# Fitting a nanobody to a site of loops and helices

How does a binder grip a surface where acidic side chains, greasy side chains and exposed backbone lie close together? Each calls for different chemistry: a positive charge, a nonpolar surface or a hydrogen-bonding partner. A nanobody (VHH) faces this problem on our target, a dinitrogenase iron-molybdenum cofactor biosynthesis domain-containing protein.

Target sequence: MKIAITSQNQRTVSGHAGRATRFVVFEVENGNVQSKSLIEVDKENTLHEFFHNPRVPGKMHPALEVDVMVTGSMGPGFVHHMAEFGIEPVMTDETDLDMVVQKYVDGTLNRLQPSAHHHHDHHH

Starting nanobody: QVQLVQSGGGLVQAGGSLRLSCAASVRYLAGYSVGWYRQAPGKQRELVADISRLGSANYADSGKGRFTISRDNAKNTVYLQMNRLKPEDTAVYYCHAKNRLNPSDNAWGQGTQVTVSS

Computed backbone of the complex, before any changes:
């Protein structure tokens, strides 16, 4: 199982999944981390850019080759695209990457609702 | 509601090869596991090979070492390469796609005849 976490500094969870340029990817088997890697893309090659441009046959964004996408924030359009690719979207307030992975595996990771934070934080 | 279109079947001489294709028309197949099944007249449909959405393949004993399942998610297509075909491989072949996150979202292709000559 591959768990991607959006992380601009590679130490803590970052937000704005569609605009992320760095993803820390954990490969997990039987509840144990097997490897940790980095996906890095230019700001012209974010998932937002990939979804807004016509698809090129034979070309796949590297961040789509994962099972779970964890981020600090995402919109409903991003959630829709994750579902199209069979990727479980998870929005969380957990900041530590290793704790995200451990709590995800244990089923204890705090999960936020995307629309609640986007709507209410800007008007109150 | 995935929809699948199959191609690549036909008549081939024993020892020959065929490549079957299964393409999705309305959804991204990248979210689906895909299996190839076959059914000979009067027999039950049986699994031949399957592939996970990230490319892990499994094979039934009947085609192991002769058949290769592969996927190209960017082309929205799954393939079954069948080599060293035998008369006992004669059947209608079906692809089946199942959504990883929603197993009730699944579909069968229309079927394609494979006939290995006398």
């Amino acid at each position: 199982m591959k768990i991607a976490i959006t992380s601009q500094n590679q130490r803590t969870v970052s937000g704005h999944a569609g605009r992320a340029t760095r993803f820390v990817v954990f490969e997990v088997e039987n509840g144990n981390v097997q490897s940790k890697s980095l996906i890095e893309v230019d700001k012209e090659n974010t998932l937002h850019e990939f979804f807004h441009n016509p698809r090129v046959p034979g070309k796949m964004h590297p961040a789509l080759e994962v099972d779970v996408m964890v981020t600090g924030s995402m919109g409903p359009g991003f959630v829709h695209h994750m579902a199209e690719f069979g990727i479980e979207p998870v929005m969380t307030d957990e900041t530590d990457l290793d704790m995200v992975v451990q709590k995800y595996v244990d089923g204890t990771l705090n999960r936020l609702q995307p629309s609640a934070h986007h709507h209410h934080d800007h008007h109150h | 509601q995935v929809q699948l279109v199959q191609s690549g079947g036909g008549l081939v001489q024993a020892g020959g090869s065929l490549r079957l294709s299964c393409a999705a028309s309305v959804r991204y197949l990248a979210g689906y596991s895909v299996g190839w099944y076959r059914q000979a007249p009067g027999k039950q449909r049986e699994l031949v090979a399957d592939i996970s959405r990230l490319g892990s393949a499994n094979y039934a004993d009947s085609g192991k070492g002769r058949f290769t399942i592969s996927r190209d998610n960017a082309k929205n297509t799954v393939y079954l390469q069948m080599n060293r075909l035998k008369p006992e491989d004669t059947a209608v072949y079906y692809c089946h796609a199942k959504n990883r996150l929603n197993p009730s979202d699944n579909a069968w292709g229309q079927g394609t005849q494979v006939t290995v000559s006398s």

All structures and binding outcomes here are computational estimates, and none has been measured. Residues are numbered sequentially along each chain, without an antibody numbering scheme. Each step makes one mutation in a binding loop (CDR) of the baseline, the best design so far.

Step 1. The binder gets leucine in place of Arg53, a CDR2 residue that forms a salt bridge with target Asp67 and hydrogen bonds to the backbone of Val66, Phe85 and Gly86. Does this strengthen, weaken or preserve binding? Prediction: It weakens it greatly. No reliable binding arrangement emerges, probably because leucine's side chain supplies neither charge nor hydrogen bonds.

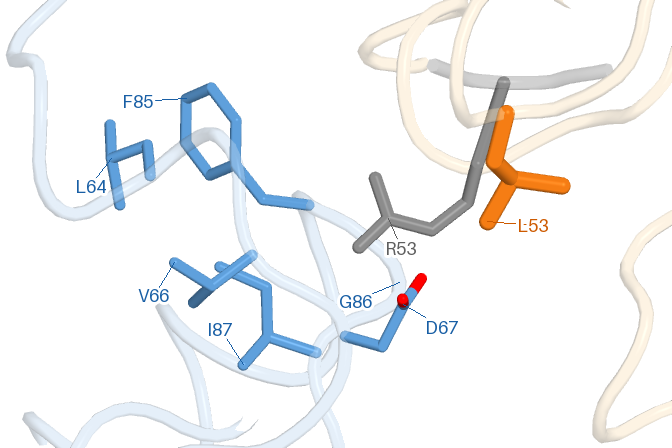
Leucine (orange) in place of Arg53 (gray), overlaid on the baseline pose, with target residues including Val66, Asp67, Phe85 and Gly86 in blue. In every panel, a dashed line is a polar contact in that particular model; the description keeps to bonds found in a majority of the models.

Step 2. Binder Leu54, in CDR2, rests against target Glu65 and Val66. With glutamate in place of Leu54, is affinity gained or lost? Prediction: Much is lost. The binder's placement becomes uncertain. A likely reason is that nonpolar packing gives way to a negative charge near the target's acidic Glu65 and Asp67.

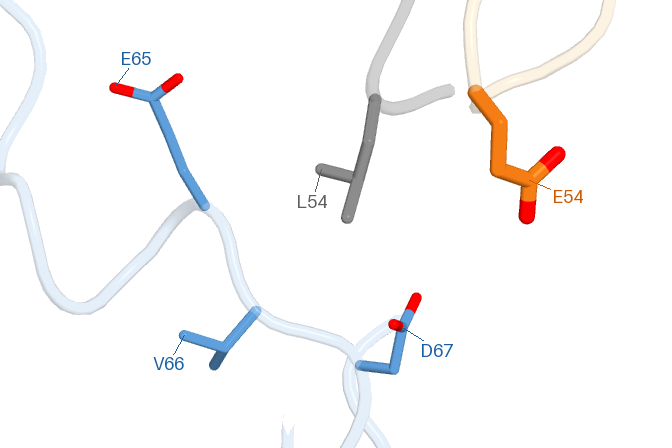
Glutamate in place of Leu54, with target Glu65, Val66 and Asp67.

Step 3. Now the binder has isoleucine in place of Leu54, again altering the residue against target Glu65 and Val66. Which word fits its binding, stronger or weaker? Prediction: Far weaker. The complex cannot be modelled with confidence. Isoleucine is similarly greasy but branches nearer the backbone, which suggests that shape matters here.

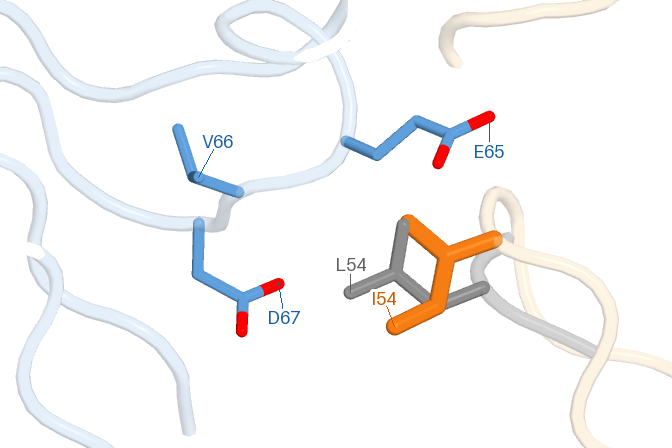
Isoleucine in place of Leu54, with target Glu65, Val66 and Asp67.

Step 4. In CDR3, binder Leu101 lies against target Gly86. Should you expect asparagine in place of Leu101 to leave binding intact or change it? Prediction: Change it, much for the worse. The binder has no clear resting place. A small polar amide probably covers this patch less well than leucine does.

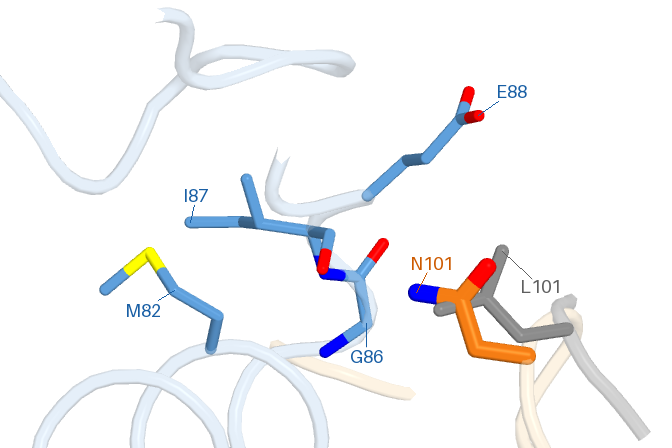
Asparagine in place of Leu101, with target Met82, Gly86, Ile87 and Glu88.

Step 5. Binder Ala30, in CDR1, touches target Phe85. What is your best estimate: does valine in place of Ala30 strengthen, weaken or preserve binding? Prediction: It roughly preserves it. Valine touches the same Phe85, so its extra bulk apparently reaches nothing new. The baseline keeps alanine.

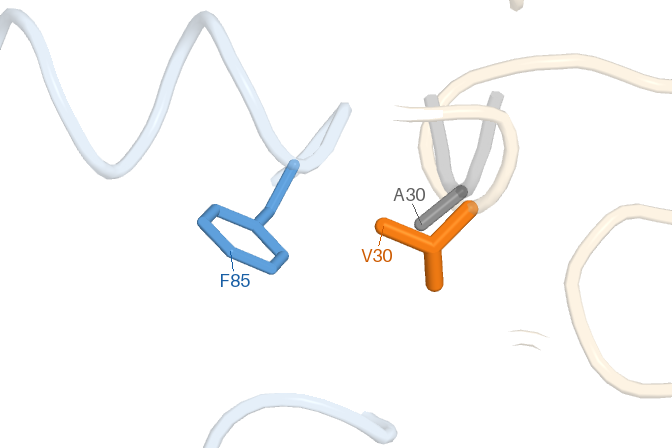
Valine in place of Ala30, with target Phe85.

Step 6. Binder Gly31, also in CDR1, only grazes target Glu84, Phe85 and Gly86. Does a variant with valine in place of Gly31 gain or lose affinity? Prediction: It loses a great deal. No dependable structure of the complex results. Valine may crowd the target, or the loop may need a backbone shape that glycine adopts more easily.

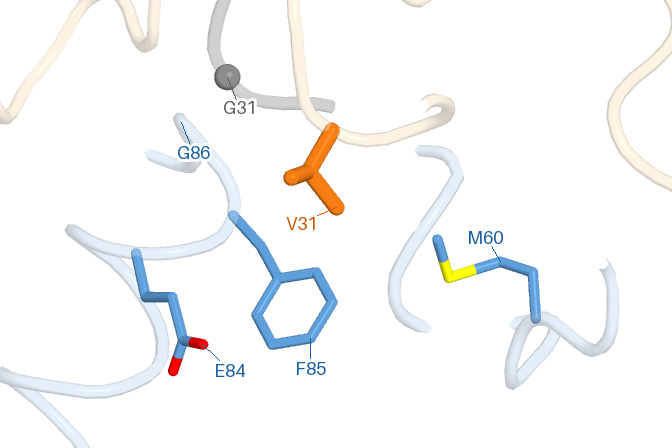
Valine in place of Gly31, with target Met60, Glu84, Phe85 and Gly86.

Step 7. Consider histidine in place of Leu101, the binder residue covering target Gly86. Is binding stronger or weaker? Prediction: Much weaker. The model is too uncertain to assign new contacts, but histidine's polar ring may be a poor substitute for a hydrocarbon surface.

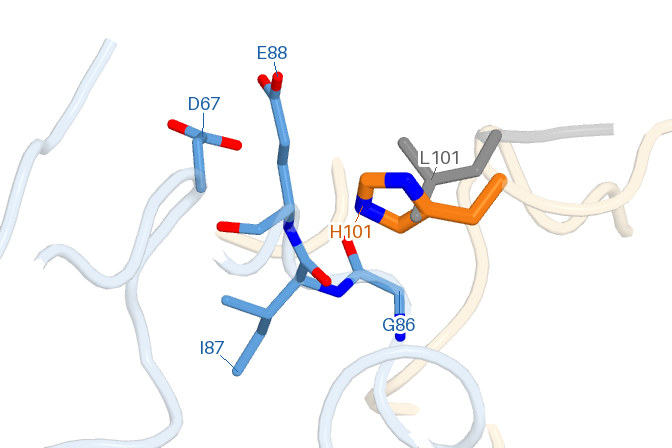
Histidine in place of Leu101, with target Asp67, Gly86, Ile87 and Glu88.

Step 8. At the same contact with target Gly86, the binder gets glycine in place of Leu101. Does binding stay intact or change? Prediction: It changes sharply for the worse. No convincing fit is found. Removing the side chain presumably sacrifices packing and may loosen the loop.

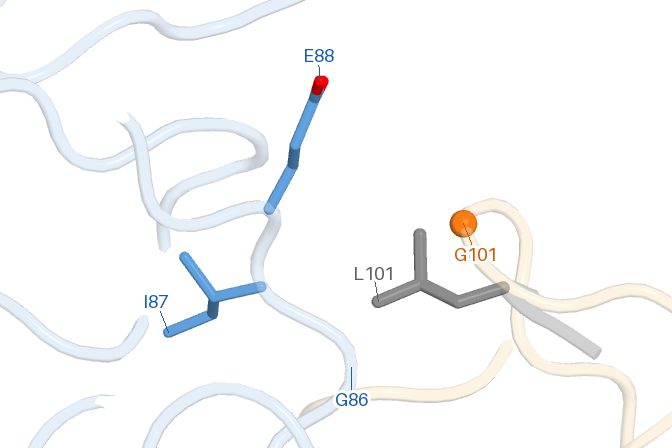
Glycine in place of Leu101, with target Gly86, Ile87 and Glu88.

Step 9. Binder Arg100, in CDR3, hydrogen-bonds to the backbone of target Gly86. Would methionine in place of Arg100 strengthen, weaken or preserve binding? Prediction: It weakens it. The binding geometry is left in doubt. Methionine is also long and flexible, so the loss probably reflects the missing charged, hydrogen-bonding tip.

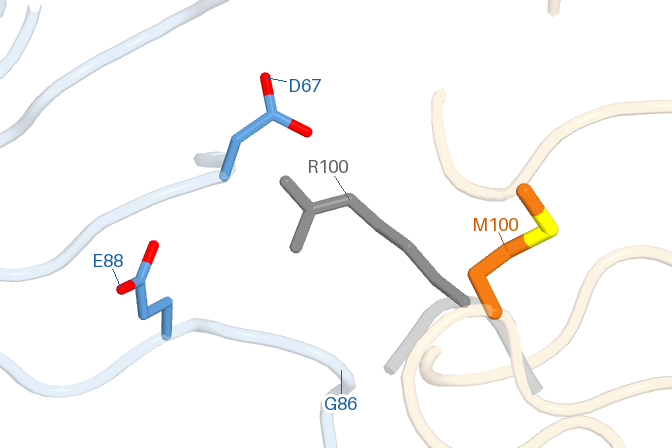
Methionine in place of Arg100, with target Asp67, Gly86 and Glu88.

Step 10. The binder gets histidine in place of Gly31, where it skims target Glu84, Phe85 and Gly86. Does affinity rise or fall relative to the baseline? Prediction: It falls steeply. As with valine, the binder cannot be placed reliably, again suggesting tight space or a need for glycine's flexibility.

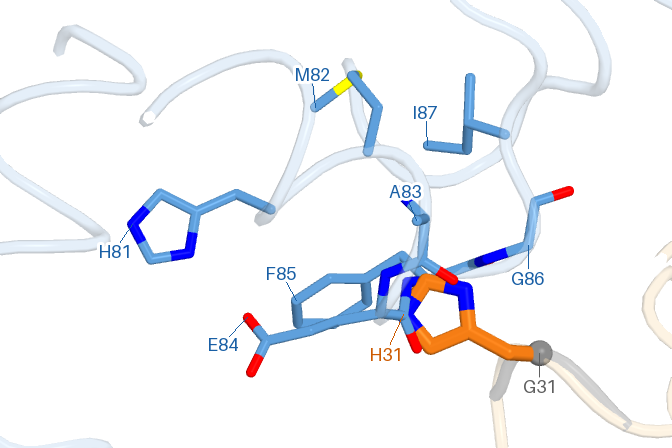
Histidine in place of Gly31, overlaid on the baseline pose, with the target stretch from His81 to Ile87.

Step 11. Consider phenylalanine in place of Leu101, the binder's contact with target Gly86. Which would you pick, stronger binding or weaker? Prediction: Stronger. Phe101 keeps that contact and extends to target Ile87 and Glu88. A broad nonpolar ring seems to offer coverage that asparagine, histidine and glycine cannot. This mutation joins the baseline.

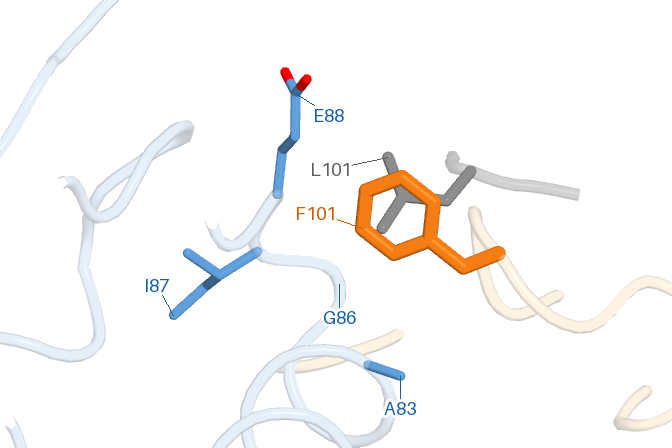
Phenylalanine in place of Leu101, with target Ala83, Gly86, Ile87 and Glu88.

Step 12. Binder Gly31 still makes only faint contact with target Glu84, Phe85 and Gly86. Should alanine in place of Gly31 leave binding intact or change it? Prediction: Change it, for the worse. Ala31 presses against target Phe85, a contact that does not by itself explain the loss. Even a methyl group may strain the loop's fit.

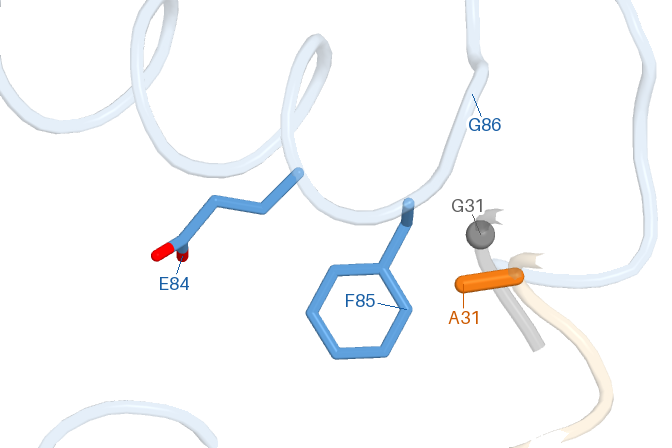
Alanine in place of Gly31, with target Glu84, Phe85 and Gly86.

Step 13. The binder gets histidine in place of Leu54, whose side chain leans on target Glu65 and Val66. Is binding strengthened, weakened or preserved? Prediction: Weakened. His54 touches and hydrogen-bonds to target Asp67 but gives up leucine's contacts. The new bond apparently fails to repay the lost packing, and the baseline keeps leucine.

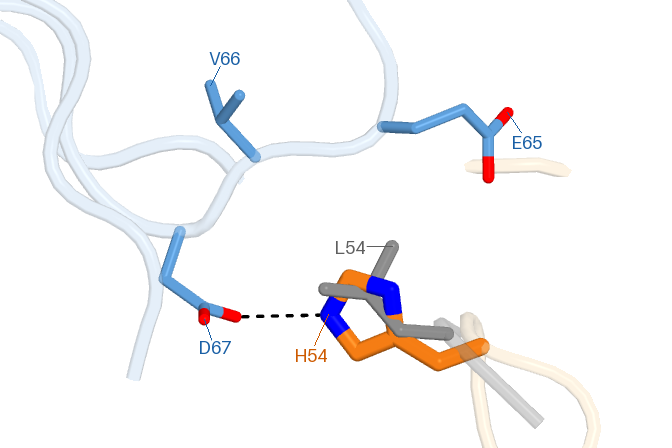
Histidine in place of Leu54, with target Glu65, Val66 and Asp67.

Step 14. Binder Ala30 sits against target Phe85. With methionine in place of Ala30, does the design gain or lose affinity? Prediction: It gains affinity. Met30 reaches target Met60, Leu64 and Glu65 as well as Phe85, and binder Tyr28 also meets Met60. A long, flexible side chain probably enters a largely nonpolar patch beyond valine's reach. The mutation is carried forward.

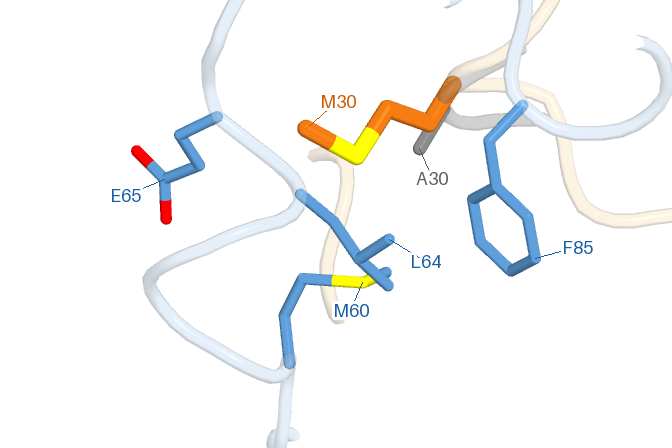
Methionine in place of Ala30, with target Met60, Leu64, Glu65 and Phe85.

Step 15. Binder Asn99, in CDR3, just brushes target Ala83 and Glu84. With tyrosine in place of Asn99, is binding stronger or weaker? Prediction: Much stronger. Tyr99 hydrogen-bonds to the backbone of target Ala83, probably spanning a gap that asparagine cannot. Elsewhere, binder Tyr28 trades target Met60 for Glu84, binder Ala74 regains target Lys59, and binder Arg100 settles against target Asp67, so a wider adjustment may contribute. The mutation is kept.

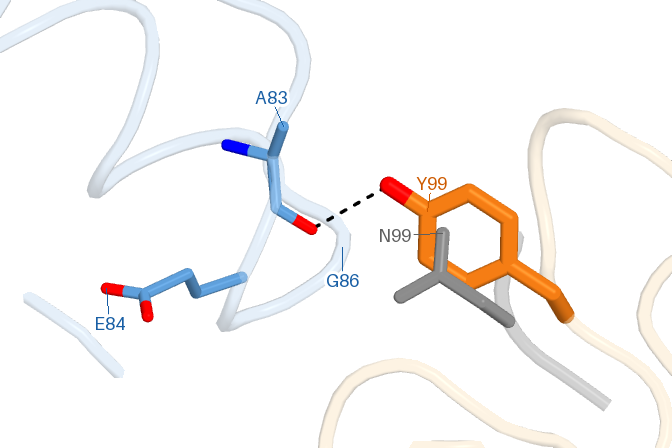
Tyrosine in place of Asn99, with target Ala83, Glu84 and Gly86.

The best design overall combines Met30, Tyr99 and Phe101. Its interface is modelled with confidence, and it is predicted to bind far better than the starting nanobody.

Final nanobody: QVQLVQSGGGLVQAGGSLRLSCAASVRYLMGYSVGWYRQAPGKQRELVADISRLGSANYADSGKGRFTISRDNAKNTVYLQMNRLKPEDTAVYYCHAKYRFNPSDNAWGQGTQVTVSS

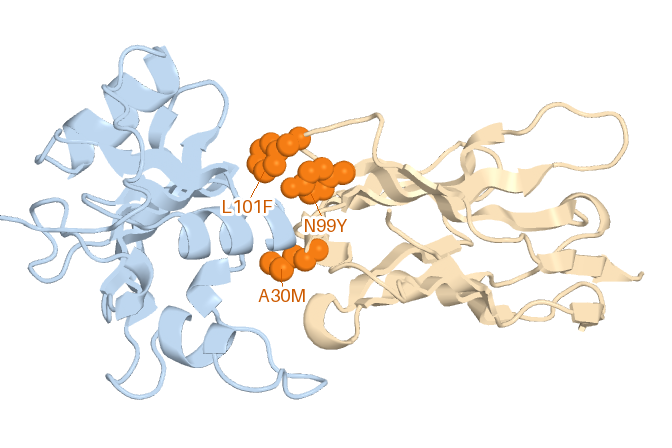
The whole final complex, with the target pale blue, the binder pale orange and the side chains that differ from the start as orange spheres.

What, then, does this target want? The predictions favor long side chains that hydrogen-bond to its exposed backbone. Binder Arg53 engages target Val66, Phe85 and Gly86 while pairing with the charge of Asp67. Binder Arg100 reaches the target backbone at Asp67 and Gly86, and binder Tyr99 does so at Ala83.

Around these bonds, the predictions favor nonpolar binder residues of particular shapes: a long methionine at 30 for the patch around target Met60 and Phe85, leucine at 54 against target Glu65 and Val66, and phenylalanine at 101 across target Gly86 to Glu88. Binder Tyr28 and framework Ala74 also make contact, though no step tests them. For predicted binding, avoid nonpolar replacements for the arginines at 53 and 100, polar or differently branched residues at 54, polar or tiny residues at 101, and anything larger than glycine at 31.